Student: The target is the preprotein translocase subunit SecA from Microlunatus, possibly just one domain of it: MGFLSRLFGRGHADDESDSADVVIQLDQELRKQQLLRLEQALDQLTTEMRECDSLDNPGWRIRVNEYARLAGEAMLVRRSEVTWDAVLDLVFEVRPLFNSDPPPGKEHLLPLQEAVLAAAEELRVLGPSERP

The starting design is an 87-residue minibinder: SEEIRRIFEEFREYVERNDDDFARRVYEYLRRVAEEGSIAEFRYVLRALQRILRRRRARGDRRGEAIRIVEEFIERFLEALRREERQ

How does it sit on the target?

Tutor: The structures here, and every verdict on whether a mutation helps or hurts binding, come from computation rather than measurement. The binder mainly uses its second and third helices. Its V26, Y29, L49 and I52 cover the target's L88 and F92, while its R51, R56 and R63 pair with the target's acidic D85, D89 and E93. Further along, the binder's A40, E41 and Y44 meet the target's C-terminal loop.

Student: The binder's E41 lies against the target's L126, R131 and P132, forming a salt bridge with R131. What does E41L do?

Tutor: That variant is predicted to bind worse, so E41 stays. Leucine reaches only L126. It cannot pair with arginine, and the lost bridge probably loosens the hold on this loop.

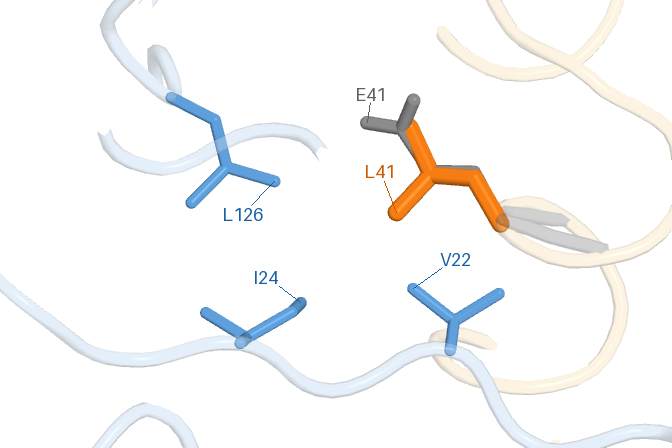
E41L near the target's V22, I24 and L126, with the old side chain gray, the new one orange and target residues blue. Here and below, any dashes link polar atoms that lie close in one sampled model; only those that persist from model to model count as bonds in the text.

Student: What about Y44H/R63Q? Y44 touches the target's I24, W84, L126 and P132, and R63 bridges to its E93.

Tutor: The pair is predicted to bind worse and is dropped. The binder shifts, H44 keeps only I24 and W84, and Q63 has no stable partner. The lost charge pair or the polar histidine on a greasy surface could be responsible.

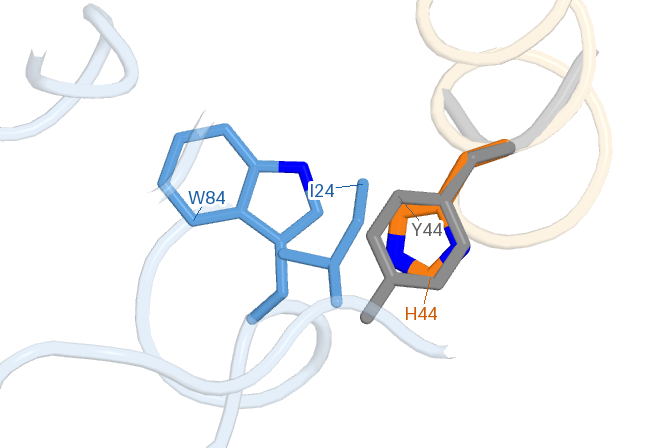
Y44H beside the target's I24 and W84.

Student: R56 forms salt bridges with the target's D89 and E93 and hydrogen-bonds to the D89 backbone. How does R56Q/R63K fare?

Tutor: It is predicted to bind far worse and is discarded. Q56 only grazes E93, K63 makes no lasting contact, and the displaced binder loses R25's hydrogen bond to the target's F92. This acidic patch seems to need a positive charge within reach, though the mutations cannot be judged separately.

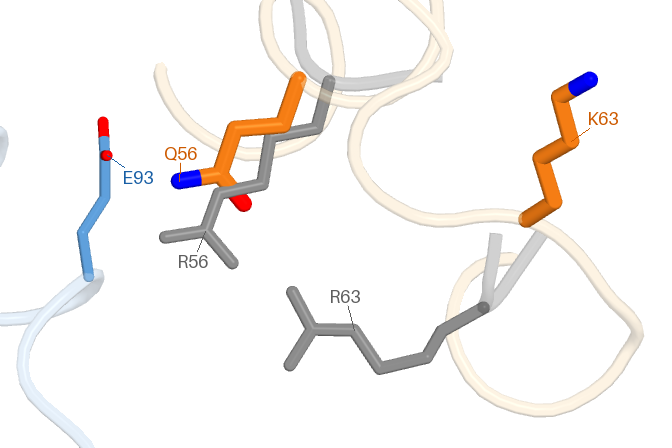
R56Q and R63K near the target's E93.

Student: And Y44V, replacing the ring that spans the target's I24, W84, L126 and P132?

Tutor: This one is predicted to bind better and becomes the best design so far. Valine keeps I24 and P132 as the binder repositions. Fewer contacts would not explain a gain, but a compact nonpolar side chain may let the helix settle more comfortably than either ring does.

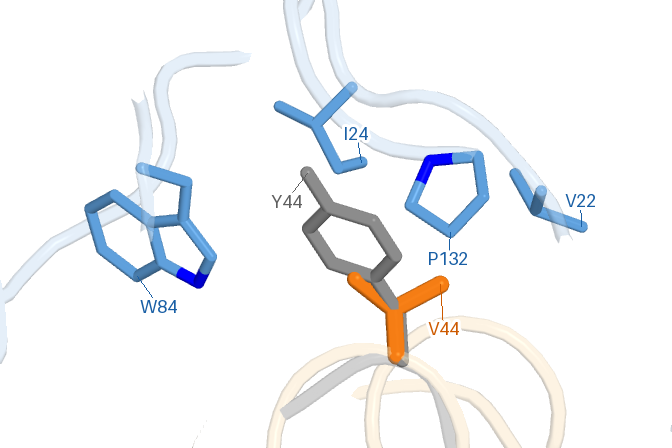
Y44V among the target's V22, I24, W84 and P132.

Student: In that design, the binder's L49 rests on the target's F92. What happens with L49V?

Tutor: It is predicted to bind about as well, and L49 stays. Valine still reaches F92, so either hydrophobic residue appears sufficient.

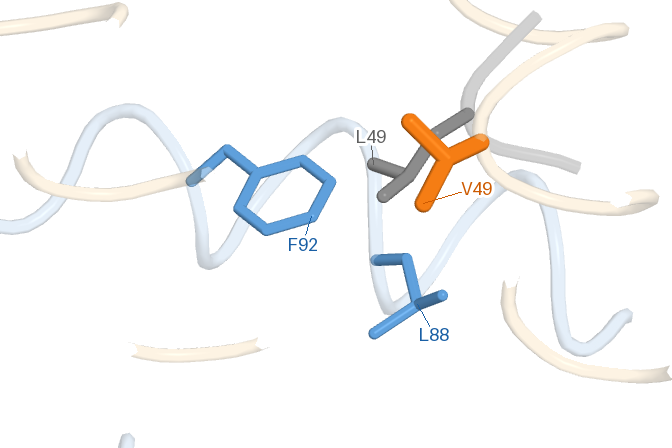
L49V beside the target's L88 and F92.

Student: The binder's R25 hydrogen-bonds to the backbone of the target's F92. How about R25N?

Tutor: With asparagine, the design is predicted to bind worse, so arginine is retained. The binder moves, and N25 just brushes F92. It is probably too short to make the same bond.

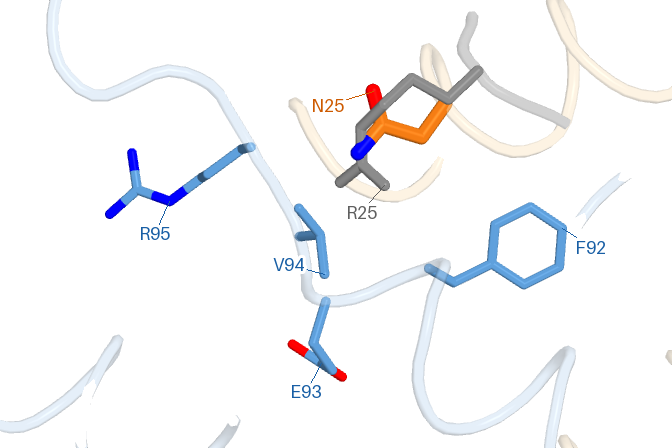
R25N near the target's F92, E93, V94 and R95.

Student: On the binder's fourth helix, E85 skims the target's E16, S17 and D18. Does E85N matter?

Tutor: Predicted binding is essentially unchanged, and E85 remains. Asparagine likewise skims the target's D14, S17 and D18. Removing a negative charge near acids sounds useful, but the contact is probably too faint to count.

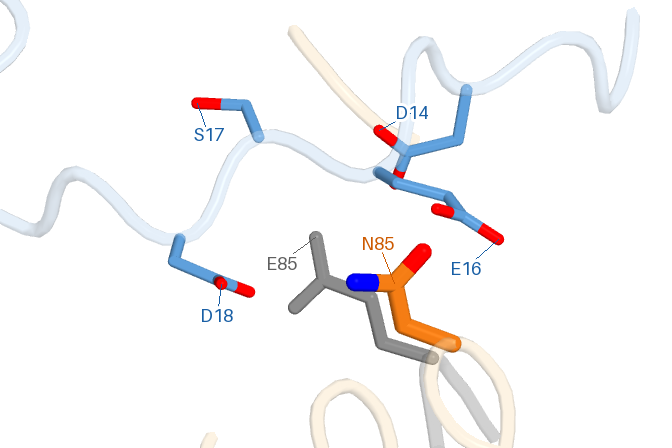
E85N near the target's D14, E16, S17 and D18.

Student: What of Y29H/L81V? Y29 lies on the target's L88, F92 and R124 and hydrogen-bonds to the R124 backbone. L81 has no regular contact with the target.

Tutor: Together they are predicted to bind worse and are set aside. In a shifted pose, H29 keeps F92 and R124 but loses L88 and the hydrogen bond. V81 stays clear of the target, yet could alter the binder's own packing, so histidine cannot be blamed alone.

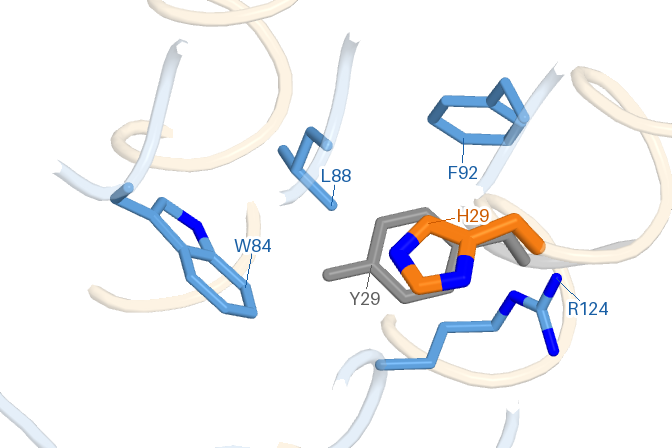
Y29H with the target's W84, L88, F92 and R124.

Student: Take F8S/R31Q/V45I/R56Q. The binder's F8 touches the target's L4, its R31 touches the target's F3 and L4, its V45 grazes W84, and its R56 bridges D89 and E93.

Tutor: The combination is predicted to bind far worse and is not kept. The binder shifts, S8 and Q31 let go of the target's N-terminal helix, and I45 still only grazes W84. Q56 hydrogen-bonds to D89 but forms no salt bridge. A second large loss involving R56Q points toward that charge, without isolating it.

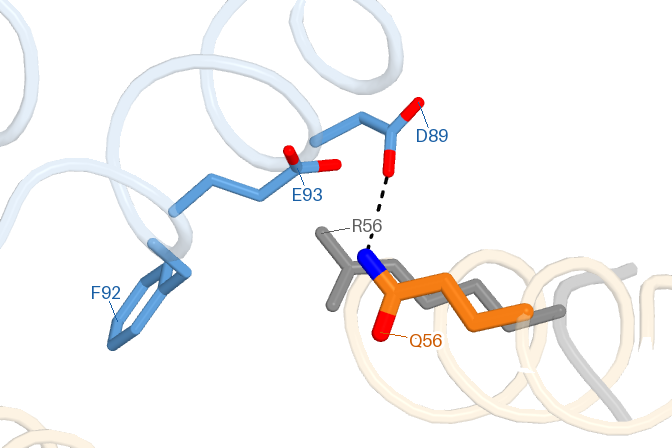
R56Q with the target's D89, F92 and E93.

Student: And E35W/R56K? E35 lightly touches the target's N-terminal stretch, and R56 again holds D89 and E93.

Tutor: This variant is predicted to bind much the same, so the best design so far stands. The pose changes and W35 meets the target's F3. K56 loses the backbone hydrogen bond but keeps the salt bridges, suggesting that charge is what counts there.

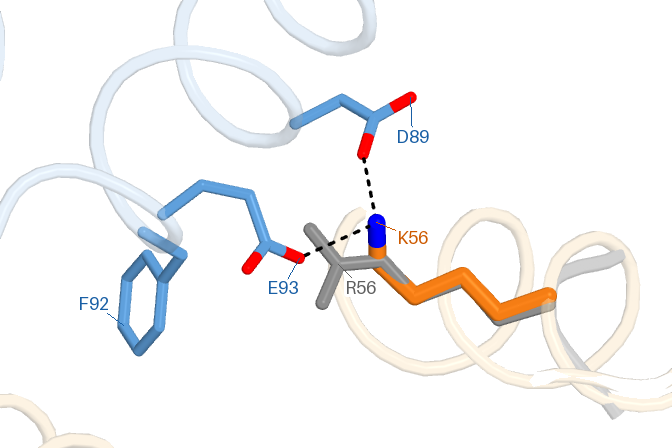
R56K with the target's D89, F92 and E93.

Student: How does R25K/I39E/E41Q/R51F do? R25 bonds to the target's F92 backbone, I39 touches the target's F8, and E41 and R51 pair with its R131 and D85.

Tutor: It is predicted to bind far worse and is dropped. No reliable placement emerges, so new contacts cannot be read. Removing the charges at 41 and 51 while making a hydrophobic contact acidic is a plausible cause.

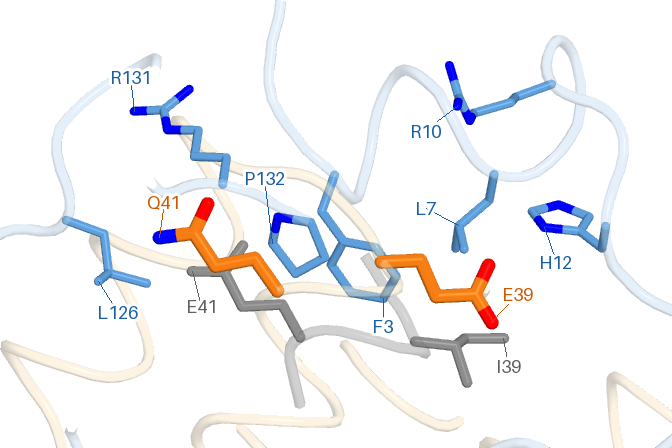
E41Q and I39E with the target's F3, L7, L126, R131 and P132.

Student: Consider F22Y/V26I/Y29H/R56K. The binder's F22 has no stable target contact, V26 touches the target's F92, Y29 covers L88, F92 and R124, and R56 bridges D89 and E93.

Tutor: These are predicted to bind better, and all are carried into the best design so far. Y22, I26, H29 and the unchanged R25 all lie against F92. H29 also touches R124, and K56 keeps the salt bridges. Fuller enclosure of the F92 ring may explain the gain, though no single mutation can claim it. Histidine at 29 is evidently tolerated in this company.

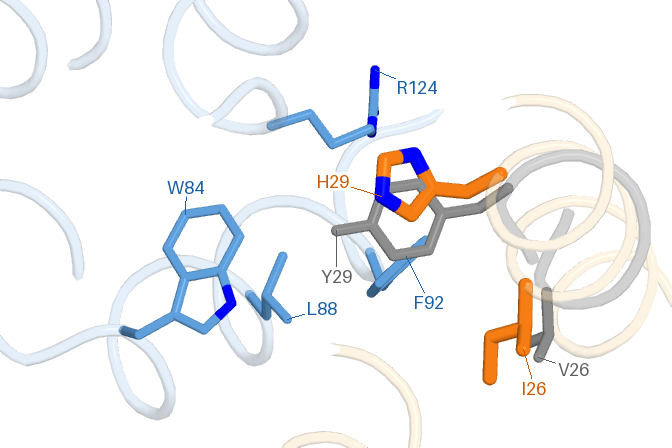
Y29H and V26I with the target's W84, L88, F92 and R124.

Student: What about D21V/I26E/E41D/R51L? The binder's D21 grazes the target's R95, I26 touches F92, E41 bridges to R131, and R51 now bridges to the target's D21 and D85.

Tutor: That set is predicted to bind far worse, with no trustworthy pose, and is left behind. It puts a charge against the F92 ring, shortens the acid reaching for R131 and removes the partner of D85. Any of these could contribute.

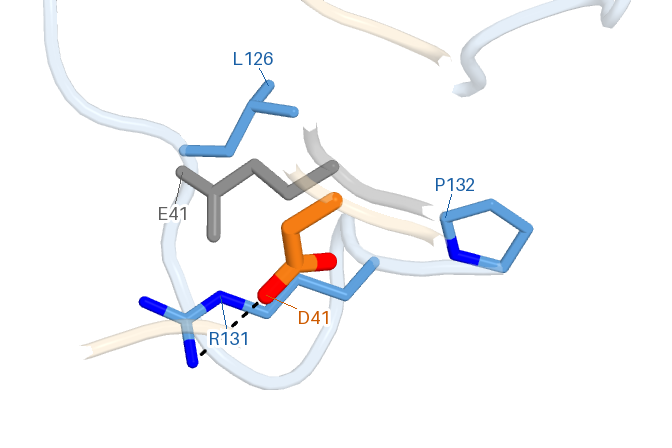
E41D near the target's L126, R131 and P132.

Student: The binder's V45 brushes the target's W84 and L88, and L49 touches its F92. What does V45N/L49V give?

Tutor: A variant predicted to bind better, which takes over as the best design so far. N45 hydrogen-bonds to W84, V49 retains F92, and the binder's H29 reaches L88. Since L49V alone made little difference earlier, the new hydrogen bond is the likelier cause, although the surrounding sequence has changed.

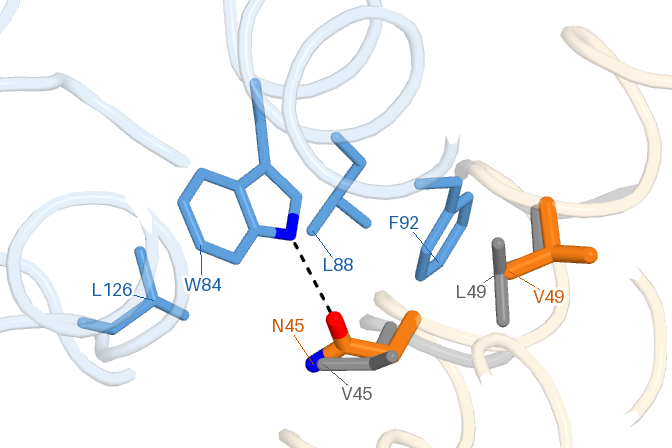
V45N and L49V with the target's W84, L88, F92 and L126.

Student: The binder's S1 makes glancing contact with the target's L7. What comes of S1D?

Tutor: It is predicted to bind neither better nor worse, so serine stays. Aspartate rests against L7, but a contact at the loose end of a chain probably adds little.

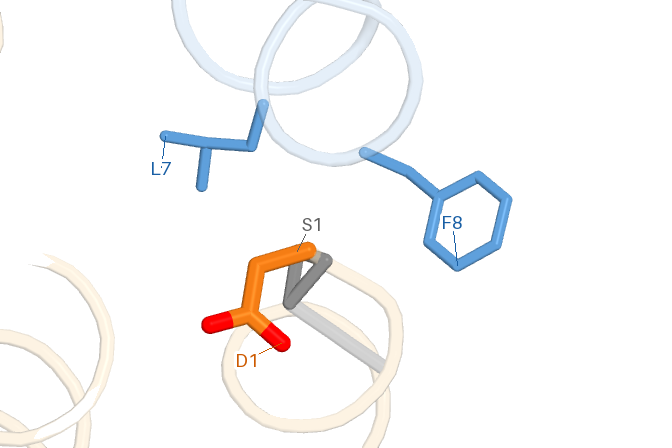
S1D near the target's L7 and F8.

Student: And S1F/R32K? Besides S1 near the target's L7, this involves R32, which bridges to the target's E121 and sits against its similarly charged R124.

Tutor: Predicted binding holds level, and neither is adopted. F1 meets the target's F3, while K32 stays beside R124 and loses the bridge. Either that bridge matters little or the new aromatic contact offsets its loss.

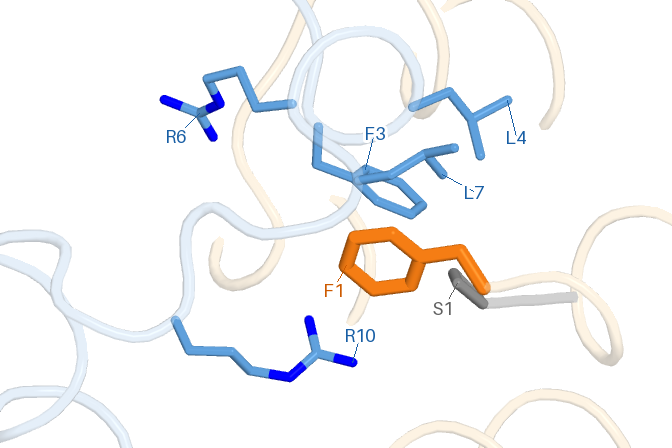
S1F near the target's F3, L4, R6, L7 and R10.

Student: The binder's I26 lies on the target's F92. What if I26V restores the original residue?

Tutor: The design is predicted to bind about equally well, and I26 stays. Valine touches F92 too, which suggests isoleucine's extra carbon was not central to the earlier gain.

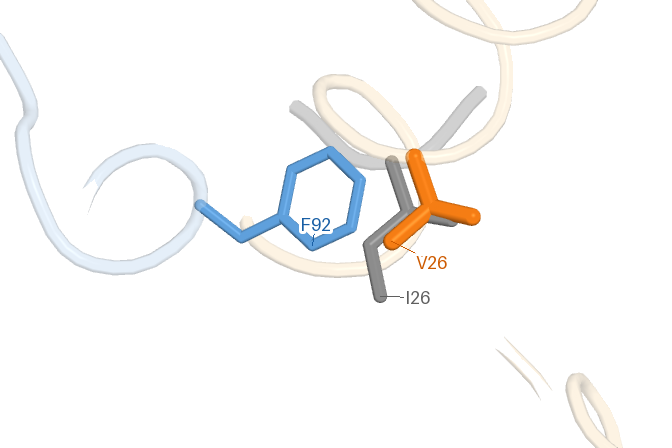
I26V beside the target's F92.

Student: Which design is best overall?

Tutor: The one carrying F22Y/V26I/Y29H/Y44V/V45N/L49V/R56K. It is predicted to bind far better than the start, with a confidently modelled interface.

Its sequence is: SEEIRRIFEEFREYVERNDDDYARRIYEHLRRVAEEGSIAEFRVNLRAVQRILRRKRARGDRRGEAIRIVEEFIERFLEALRREERQ

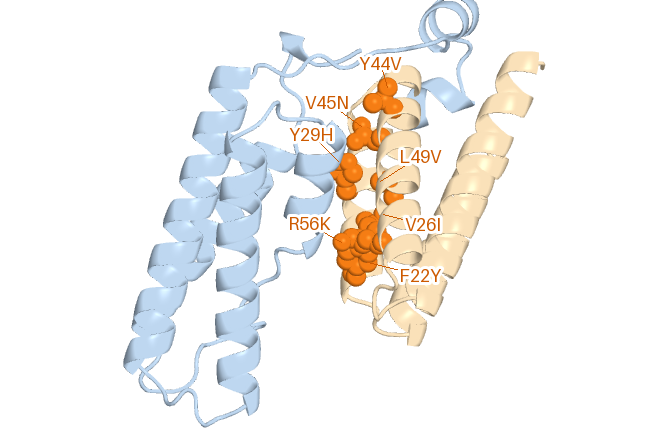
The final complex, with the target pale blue, the binder pale orange and the side chains that differ from the start as orange spheres.

Student: So what does this target want from a binder?

Tutor: The predictions favor surrounding the target's F92 and neighboring L88. The binder does this with rings at 22 and 29, aliphatic residues at 26, 49 and 52, and an arginine at 25 long enough to reach the F92 backbone. They also favor a small hydrophobic residue at binder position 44, by the target's I24, and probably asparagine at 45 to hydrogen-bond with its W84.

Around that core, they favor complementary charges: the binder's E41 for the target's R131, arginine or lysine at 56 for D89 and E93, and, less certainly, R51 and R63 for D85 and E93. They argue against neutralizing those positions, shortening R25 or placing an acid against F92, though much of this evidence comes from combined mutations. Changes at binder positions 1 and 85 bring no predicted benefit.